A tyrosine on a strand near the N terminus stands out in this site, which also takes in helices bearing leucines and lysines. The target is a RelE/ParE family toxin from a type II toxin-antitoxin system of Bacteroidota, and the binder is a 123-residue nanobody. Nothing here is measured: a model predicts every structure and every outcome.

Target sequence: MEIIYKKRFLKDLKSIPAKAQLAIKSVLDSLRNSDSLETANVDYLKMEGQRPGGNYYRIRIGQYRMGIEYVHPDLVVIMVAVRGGFYNAFPPK

Starting nanobody: EVQLVESGGGLVQPGGSLTLSCAASGFTFSDYMMAWYRQAPGKKRELVAGIFITGWTFYMDSVKGRFTISRDNAKNSVYLQMNSLRAEDTAVYYCATGDDFSETRNPDYYDLWGQGTLVTVSS

A model of the two together, with the target as the first chain:
Amino acid sequence: MEIIYKKRFLKDLKSIPAKAQLAIKSVLDSLRNSDSLETANVDYLKMEGQRPGGNYYRIRIGQYRMGIEYVHPDLVVIMVAVRGGFYNAFPPK
Amino acid sequence: EVQLVESGGGLVQPGGSLTLSCAASGFTFSDYMMAWYRQAPGKKRELVAGIFITGWTFYMDSVKGRFTISRDNAKNSVYLQMNSLRAEDTAVYYCATGDDFSETRNPDYYDLWGQGTLVTVSS
Repeated sequence: MEIIYKKRFLKDLKSIPAKAQLAIKSVLDSLRNSDSLETANVDYLKMEGQRPGGNYYRIRIGQYRMGIEYVHPDLVVIMVAVRGGFYNAFPPK
Repeated sequence: EVQLVESGGGLVQPGGSLTLSCAASGFTFSDYMMAWYRQAPGKKRELVAGIFITGWTFYMDSVKGRFTISRDNAKNSVYLQMNSLRAEDTAVYYCATGDDFSETRNPDYYDLWGQGTLVTVSS
């Protein structure tokens, strides 16, 4: 897959504890080595309540959620946050 | 002035080693992912290696095990240690960054490029 990292995601990583960073890296490695989101063996779900035609998904990583936009073969990593704060900020309006 | 300046290129024999440096100025270096690209004559620029703000690294398959990317945020610098050099590594090497980062060969994602440093691997 073609993976793109938004500036927000890169900044979010700075505030995440080292153990959680390792789990996030493992998910990114799985995505990188896969041809599609569906074959990456990650805990993904398409976001409900988004605008029609929206392509936003979240990936569960322990207590964290990673927000992505996915239109095969492009995957954009938008943000990462703890579950409670994630749903206040994602999906983008 | 926002700049990236590469150095350390030169002529080396096959099997040799070379260290490239990229000095950054005019922006908060520690907030940005950094990448090395290369461009051989008649070819498109291709990604070589990248380094996240966390220090995580990734490499193209053709250079894995031979090249090592590193960064020193105190010196605003990124490095590429190149070992076991081959003729196909001959290229102009560029460092790059931008607000977004792409692991693909698409250079259009990057806002800032250095001028490049030439590496020639020749017997």

Numbering runs sequentially along each chain and follows no antibody scheme. All substitutions are in the binder, and each variant is built on the running best and compared with it.

## Variant 1

If the binder carried W56L in CDR2 and D99W in CDR3, would it bind more strongly?

Prediction: No, binding would weaken greatly. Binder W56 lies against target L13, Q21, K25 and L28, while D99 holds target K7 through a salt bridge and a backbone hydrogen bond. The variant cannot be placed reliably, and the two substitutions' effects cannot be separated here.

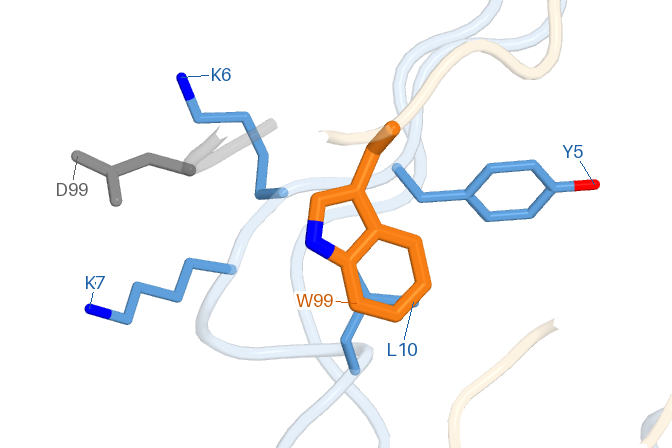
D99W, laid onto the earlier pose, near target Y5, K6, K7 and L10, with the old side chain gray, the new one orange and target residues blue. Dashes in these pictures mark polar contacts in a single prediction; only those that persist from model to model count as bonds in the text.

## Variant 2

Would I53P and T54V in CDR2 likely compromise the binder's hold?

Prediction: Unlikely; the hold would probably tighten a great deal. Proline keeps isoleucine's contacts with target L10 and K14, and valine touches target K14 as well as L13. Proline may stiffen the loop, and trading a hydroxyl for a methyl may suit this greasy helix face, though neither is tested alone. Binder D99 loses its salt bridge. Both substitutions enter the running best.

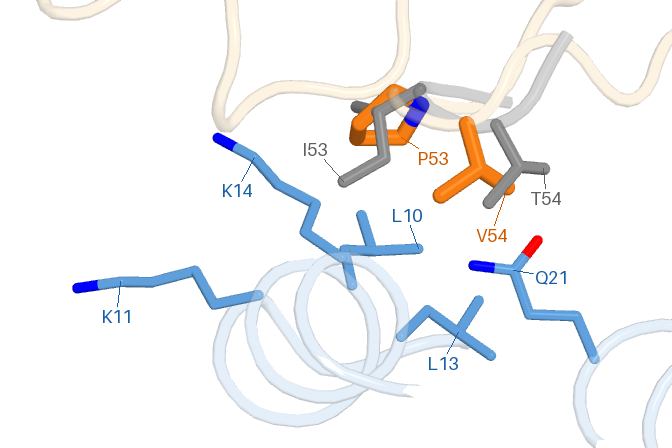
I53P and T54V beside target L10, K11, L13, K14 and Q21.

## Variant 3

Would ordering F52M in CDR2 with T104K in CDR3 give us a better binder?

Prediction: No, a worse one. Methionine still meets target Y5 and L10, perhaps less snugly than a ring. Lysine gives up threonine's hydrogen bond to target E2 for one to the backbone of M1. Either could be responsible.

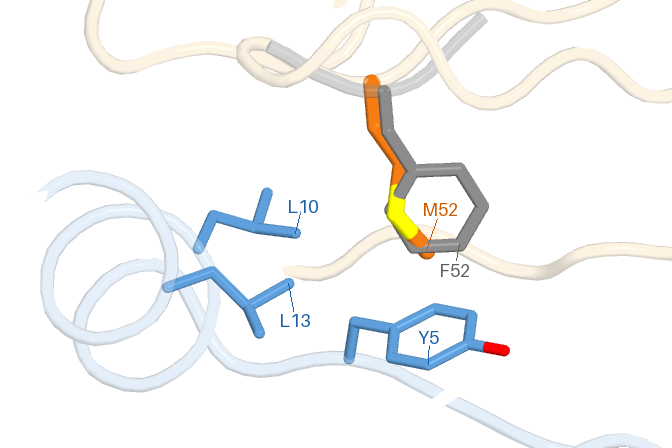
F52M beside target Y5, L10 and L13.

## Variant 4

What should we expect from W56L alone?

Prediction: Probably greatly diminished binding. No dependable pose emerges. Leucine is hydrophobic, but presumably too small to span target L13, Q21, K25 and L28 as tryptophan does.

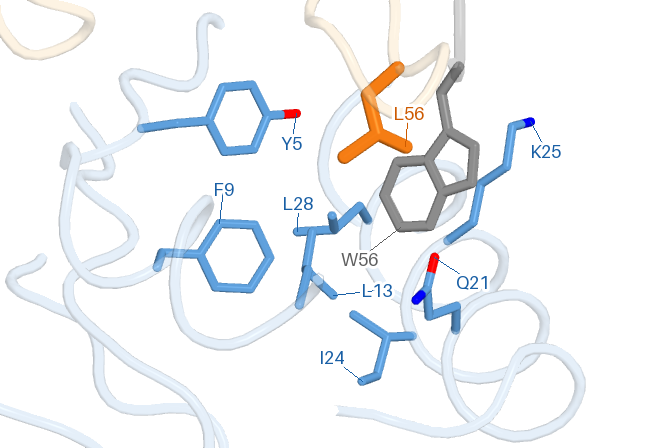
W56L among target Y5, F9, L13, Q21, I24, K25 and L28.

## Variant 5

With W56S and T104S, would binding get stronger?

Prediction: No, it would weaken sharply. Binder S56 only grazes target K25, although F52 now reaches target L13 and L28. Since S104 preserves the contacts with target E2, the missing ring is the likelier cause.

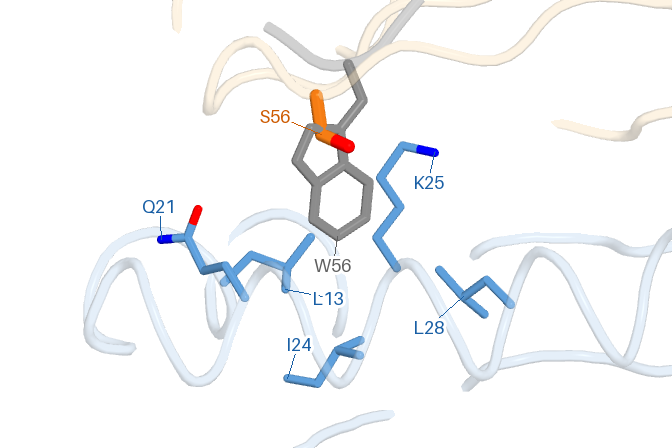
W56S beside target L13, Q21, I24, K25 and L28.

## Variant 6

Would F101K and T104S in CDR3 loosen the hold?

Prediction: Yes, they likely would. Binder F101 hydrogen-bonds backbone to backbone with target Y5 and touches L10, while T104 bonds to target E2. Neither replacement keeps a steady contact. Lysine may be a poor match for the nonpolar surface around phenylalanine.

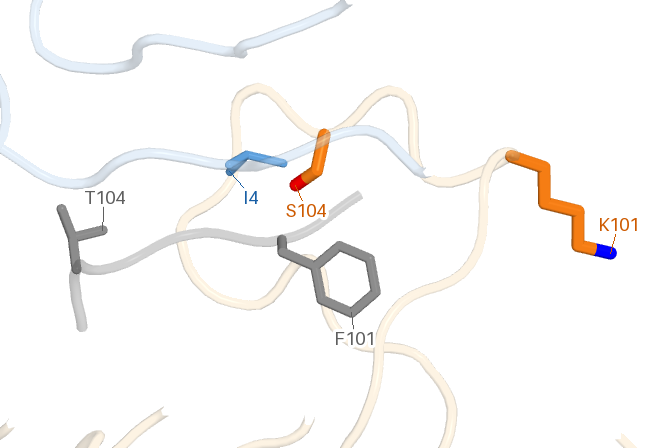
F101K and T104S near target I4, with the old binder laid onto the new pose.

## Variant 7

Would S30T in CDR1 give us a better binder?

Prediction: No, an equivalent one. Both residues hydrogen-bond to target K14 through their backbone, so an extra methyl plausibly matters little. The running best keeps serine.

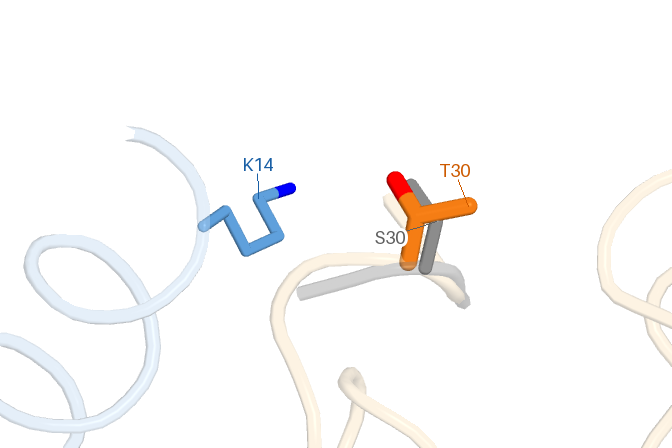
S30T beside target K14.

## Variant 8

What is the expected outcome of S102D with T104M in CDR3?

Prediction: Probably diminished binding. Both original hydroxyls hydrogen-bond to target E2. Aspartate touches target E2 and I4 but brings negative charges together, and methionine finds no lasting contact. Repulsion and lost hydrogen bonds may both contribute.

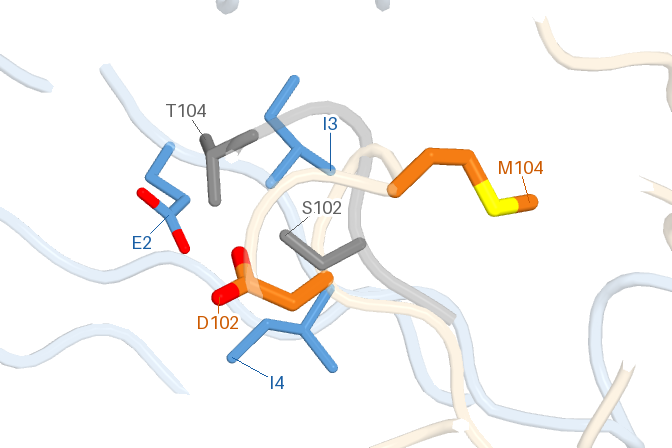
S102D and T104M near target E2, I3 and I4.

## Variant 9

If CDR3 carried E103S, would binding strengthen?

Prediction: Yes, it would. Glutamate's salt bridge to target R32 and contacts with Y5 give way to a serine hydrogen bond with target E2. Binder D100 gains a backbone bond to target K7, F101 trades its bond with target Y5 for packing on I4 and K6, and T104 leaves target E2. The smaller residue may let the loop settle better along the strand. E103S is carried forward.

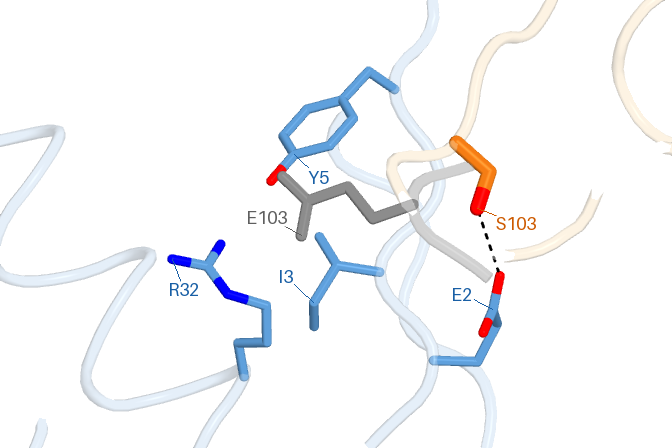
E103S near target E2, I3, Y5 and R32.

## Variant 10

Would W56E compromise the hold?

Prediction: Yes, probably severely. No trustworthy pose remains. Glutamate removes the ring and would put a charge near target L13 and L28, a cost that neighboring K25 apparently cannot offset.

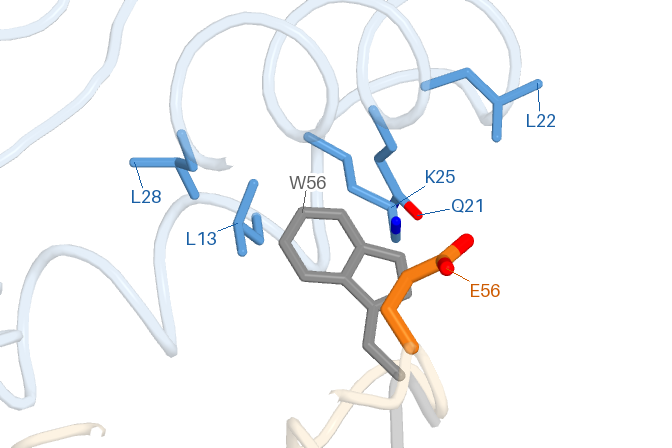
W56E near target L13, Q21, L22, K25 and L28.

## Variant 11

Would ordering F101W with N106P in CDR3 improve on the running best?

Prediction: No, it would give a far worse binder. Residue 101 shifts from target I4 and K6 to Y5, and proline loses asparagine's faint contact with target E2. Other loop residues gain contacts with E2, but binder M33 leaves target Y5 and L10, and D100 loses its backbone bond. Added bulk or a constrained backbone may displace the loop.

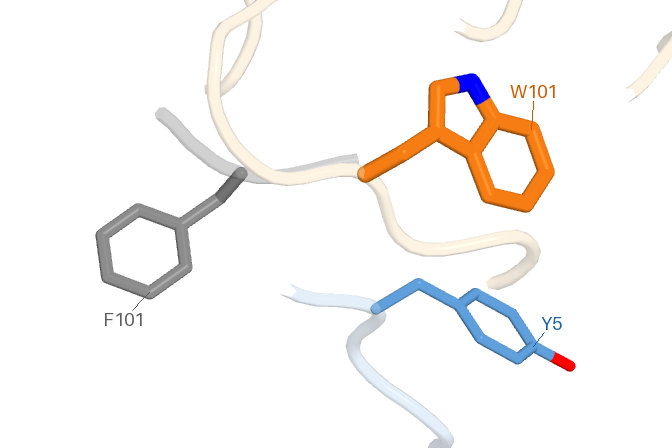
F101W beside target Y5, with the old binder laid onto the new pose.

## Variant 12

What should S30Y in CDR1 and D100R in CDR3 do to binding?

Prediction: Probably leave it unchanged. Tyrosine keeps the backbone bond to target K14 and adds packing there. Arginine forfeits the salt bridge with target K6 and the backbone bond with K7, while binder D99 regains its bridge to K7. Gains and losses may cancel; neither substitution is kept.

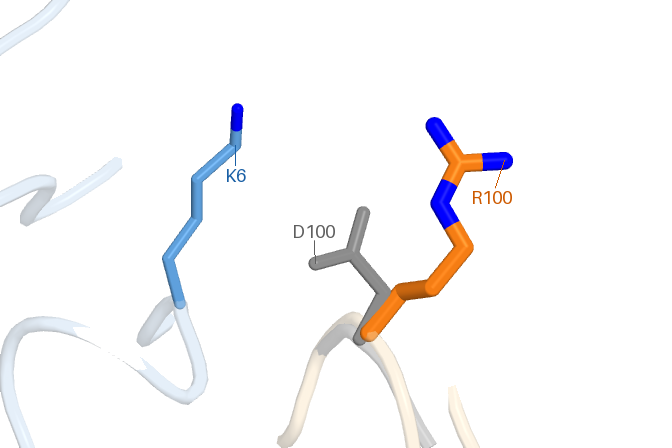
D100R beside target K6.

## Variant 13

If the binder carried W56L and N106S, would it bind more tightly?

Prediction: No, binding would weaken instead. Leucine retains target Q21 and K25 but leaves L13 and L28 to binder F52. S106 adds a backbone bond to target E2. The loss is milder than with W56L alone, perhaps owing to N106S or the inherited E103S.

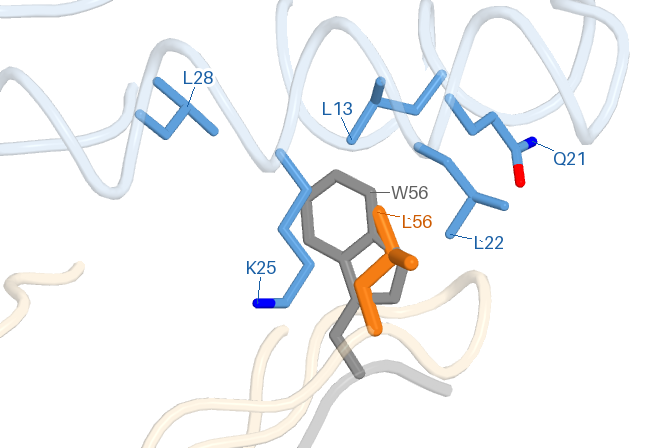
W56L near target L13, Q21, L22, K25 and L28.

## Variant 14

Would P53I and V54I put the hold at risk?

Prediction: Yes, it would likely weaken greatly. Both isoleucines touch the same target residues as their predecessors. Binder D31 loses target K11 and W56 gains target I24, which hardly explains so large a drop. Losing proline's rigidity is one possibility.

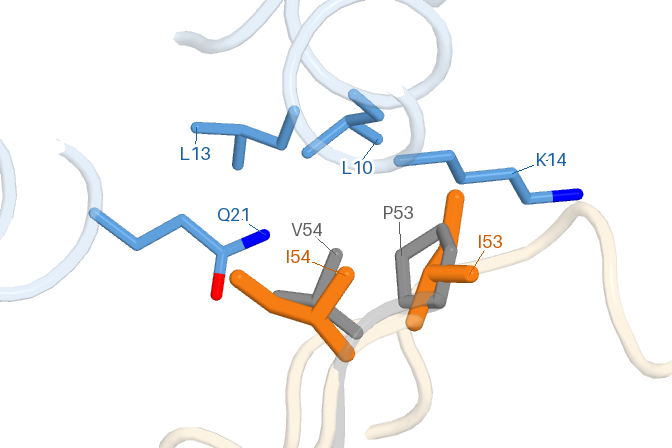
P53I and V54I beside target L10, L13, K14 and Q21.

## Variant 15

Would D31S in CDR1 with P53Q make a better binder?

Prediction: No, a much worse one. Serine reduces the salt bridge with target K14 to a hydrogen bond and leaves K11. Glutamine keeps proline's contacts and even bonds to the backbone of target L10. Lost charge pairing, a looser loop or both may outweigh that gain.

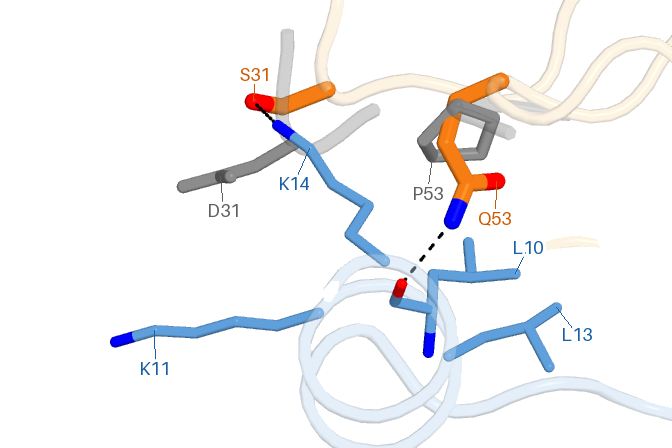
D31S and P53Q beside target L10, K11, L13 and K14.

## Variant 16

What outcome do we expect for F52Y with V54L?

Prediction: Probably much weaker binding. Tyrosine adds a hydrogen bond to target Y5 and reaches L28, but binder W56 loses L28, and both P53 and L54 lose target K14. Larger side chains may crowd CDR2 out of position.

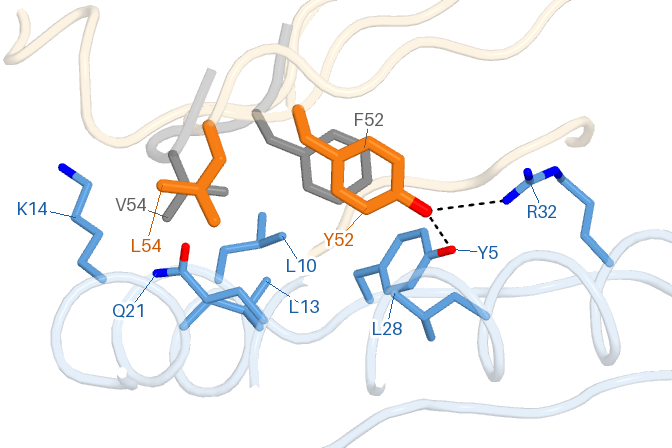
F52Y and V54L among target Y5, L10, L13, K14, Q21, L28 and R32.

## Variant 17

With D100Y, would binding get stronger?

Prediction: No, it would fall steeply. Tyrosine rests on target I4 and K6, without aspartate's salt bridge or backbone bond. Variant 12 tolerates losing both, so the trouble may be the ring taking the place of binder F101, which moves toward target L10 as M33 loses it.

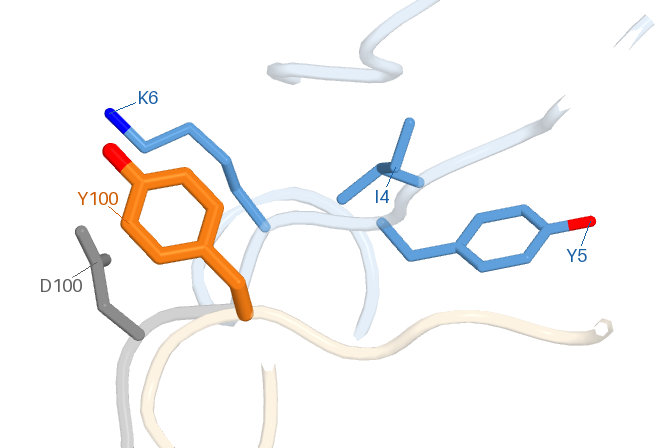
D100Y beside target I4, Y5 and K6.

## Variant 18

Would W56F with N106S compromise the hold?

Prediction: Unlikely; it probably stays the same. Phenylalanine retains target L13, Q21 and K25, while binder F52 covers L28. Only residue 56 differs from variant 13, suggesting that an aromatic ring suits this patch better than leucine. The running best is unchanged.

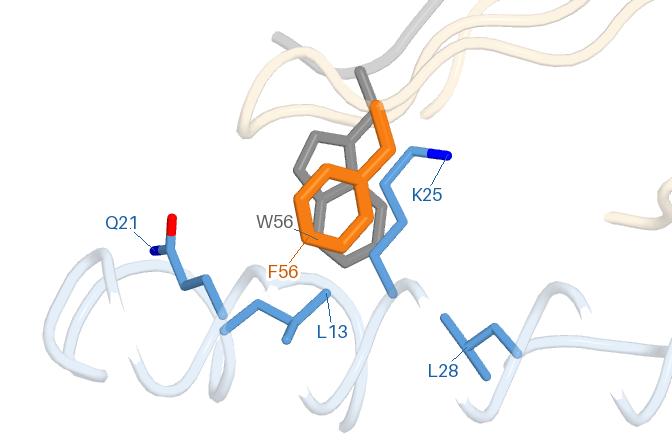
W56F beside target L13, Q21, K25 and L28.

## Variant 19

Would ordering V54S with F101W give us a better binder?

Prediction: No, a far worse one. Binder V54 sits against target L13, K14 and Q21, and F101 against target I4 and K6. The variant has no reliable pose, so lost nonpolar packing and excess bulk remain conjectures.

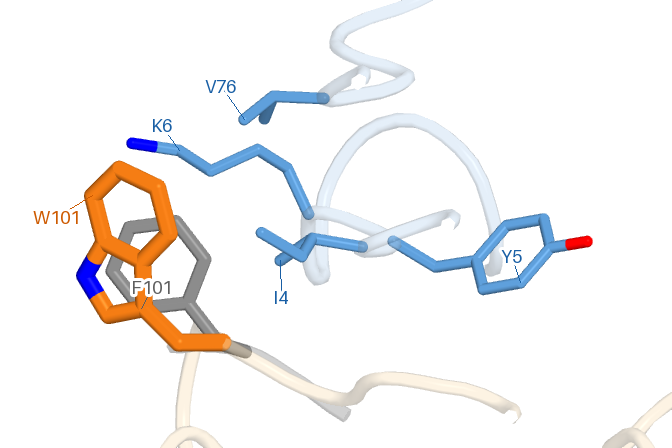
F101W near target I4, Y5, K6 and V76.

## What the target wants

The best design overall is variant 9, carrying I53P, T54V and E103S. Its interface is modelled with confidence, and it is predicted to bind far better than the starting nanobody.

Final sequence: EVQLVESGGGLVQPGGSLTLSCAASGFTFSDYMMAWYRQAPGKKRELVAGIFPVGWTFYMDSVKGRFTISRDNAKNSVYLQMNSLRAEDTAVYYCATGDDFSSTRNPDYYDLWGQGTLVTVSS

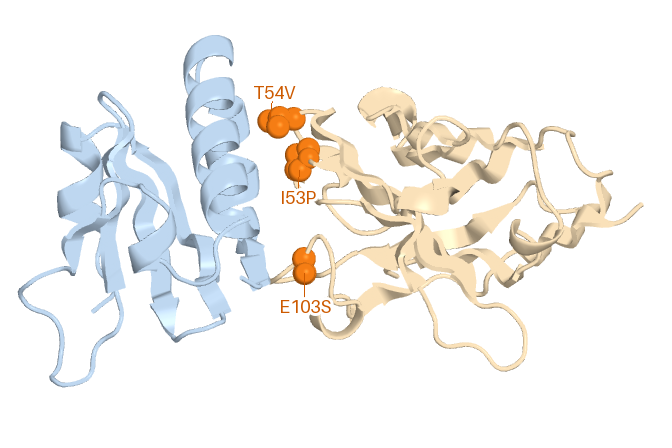
The final complex, with the target pale blue, the binder pale orange and the side chains from I53P, T54V and E103S as orange spheres.

Against the target's helices, the predictions favor an aromatic residue at binder position 56, either tryptophan or, alongside N106S, phenylalanine. They also favor P53 and V54 as a pair, F52 against target Y5 and L10, and an acidic D31 facing target K14, though these preferences all rest on combined substitutions.

Along the target's strand, they favor D100 beside target K6 and K7, F101 over target I4 and K6, and small polar residues at 102 to 104, where S102 pairs with the backbone of target Y5 and S103 bonds to target E2.

The predictions argue against leucine, serine or glutamate at 56 and tyrosine at 100. Less certainly, they disfavor replacing P53, resizing V54, putting lysine or tryptophan at 101, or placing an acid at 102 beside target E2.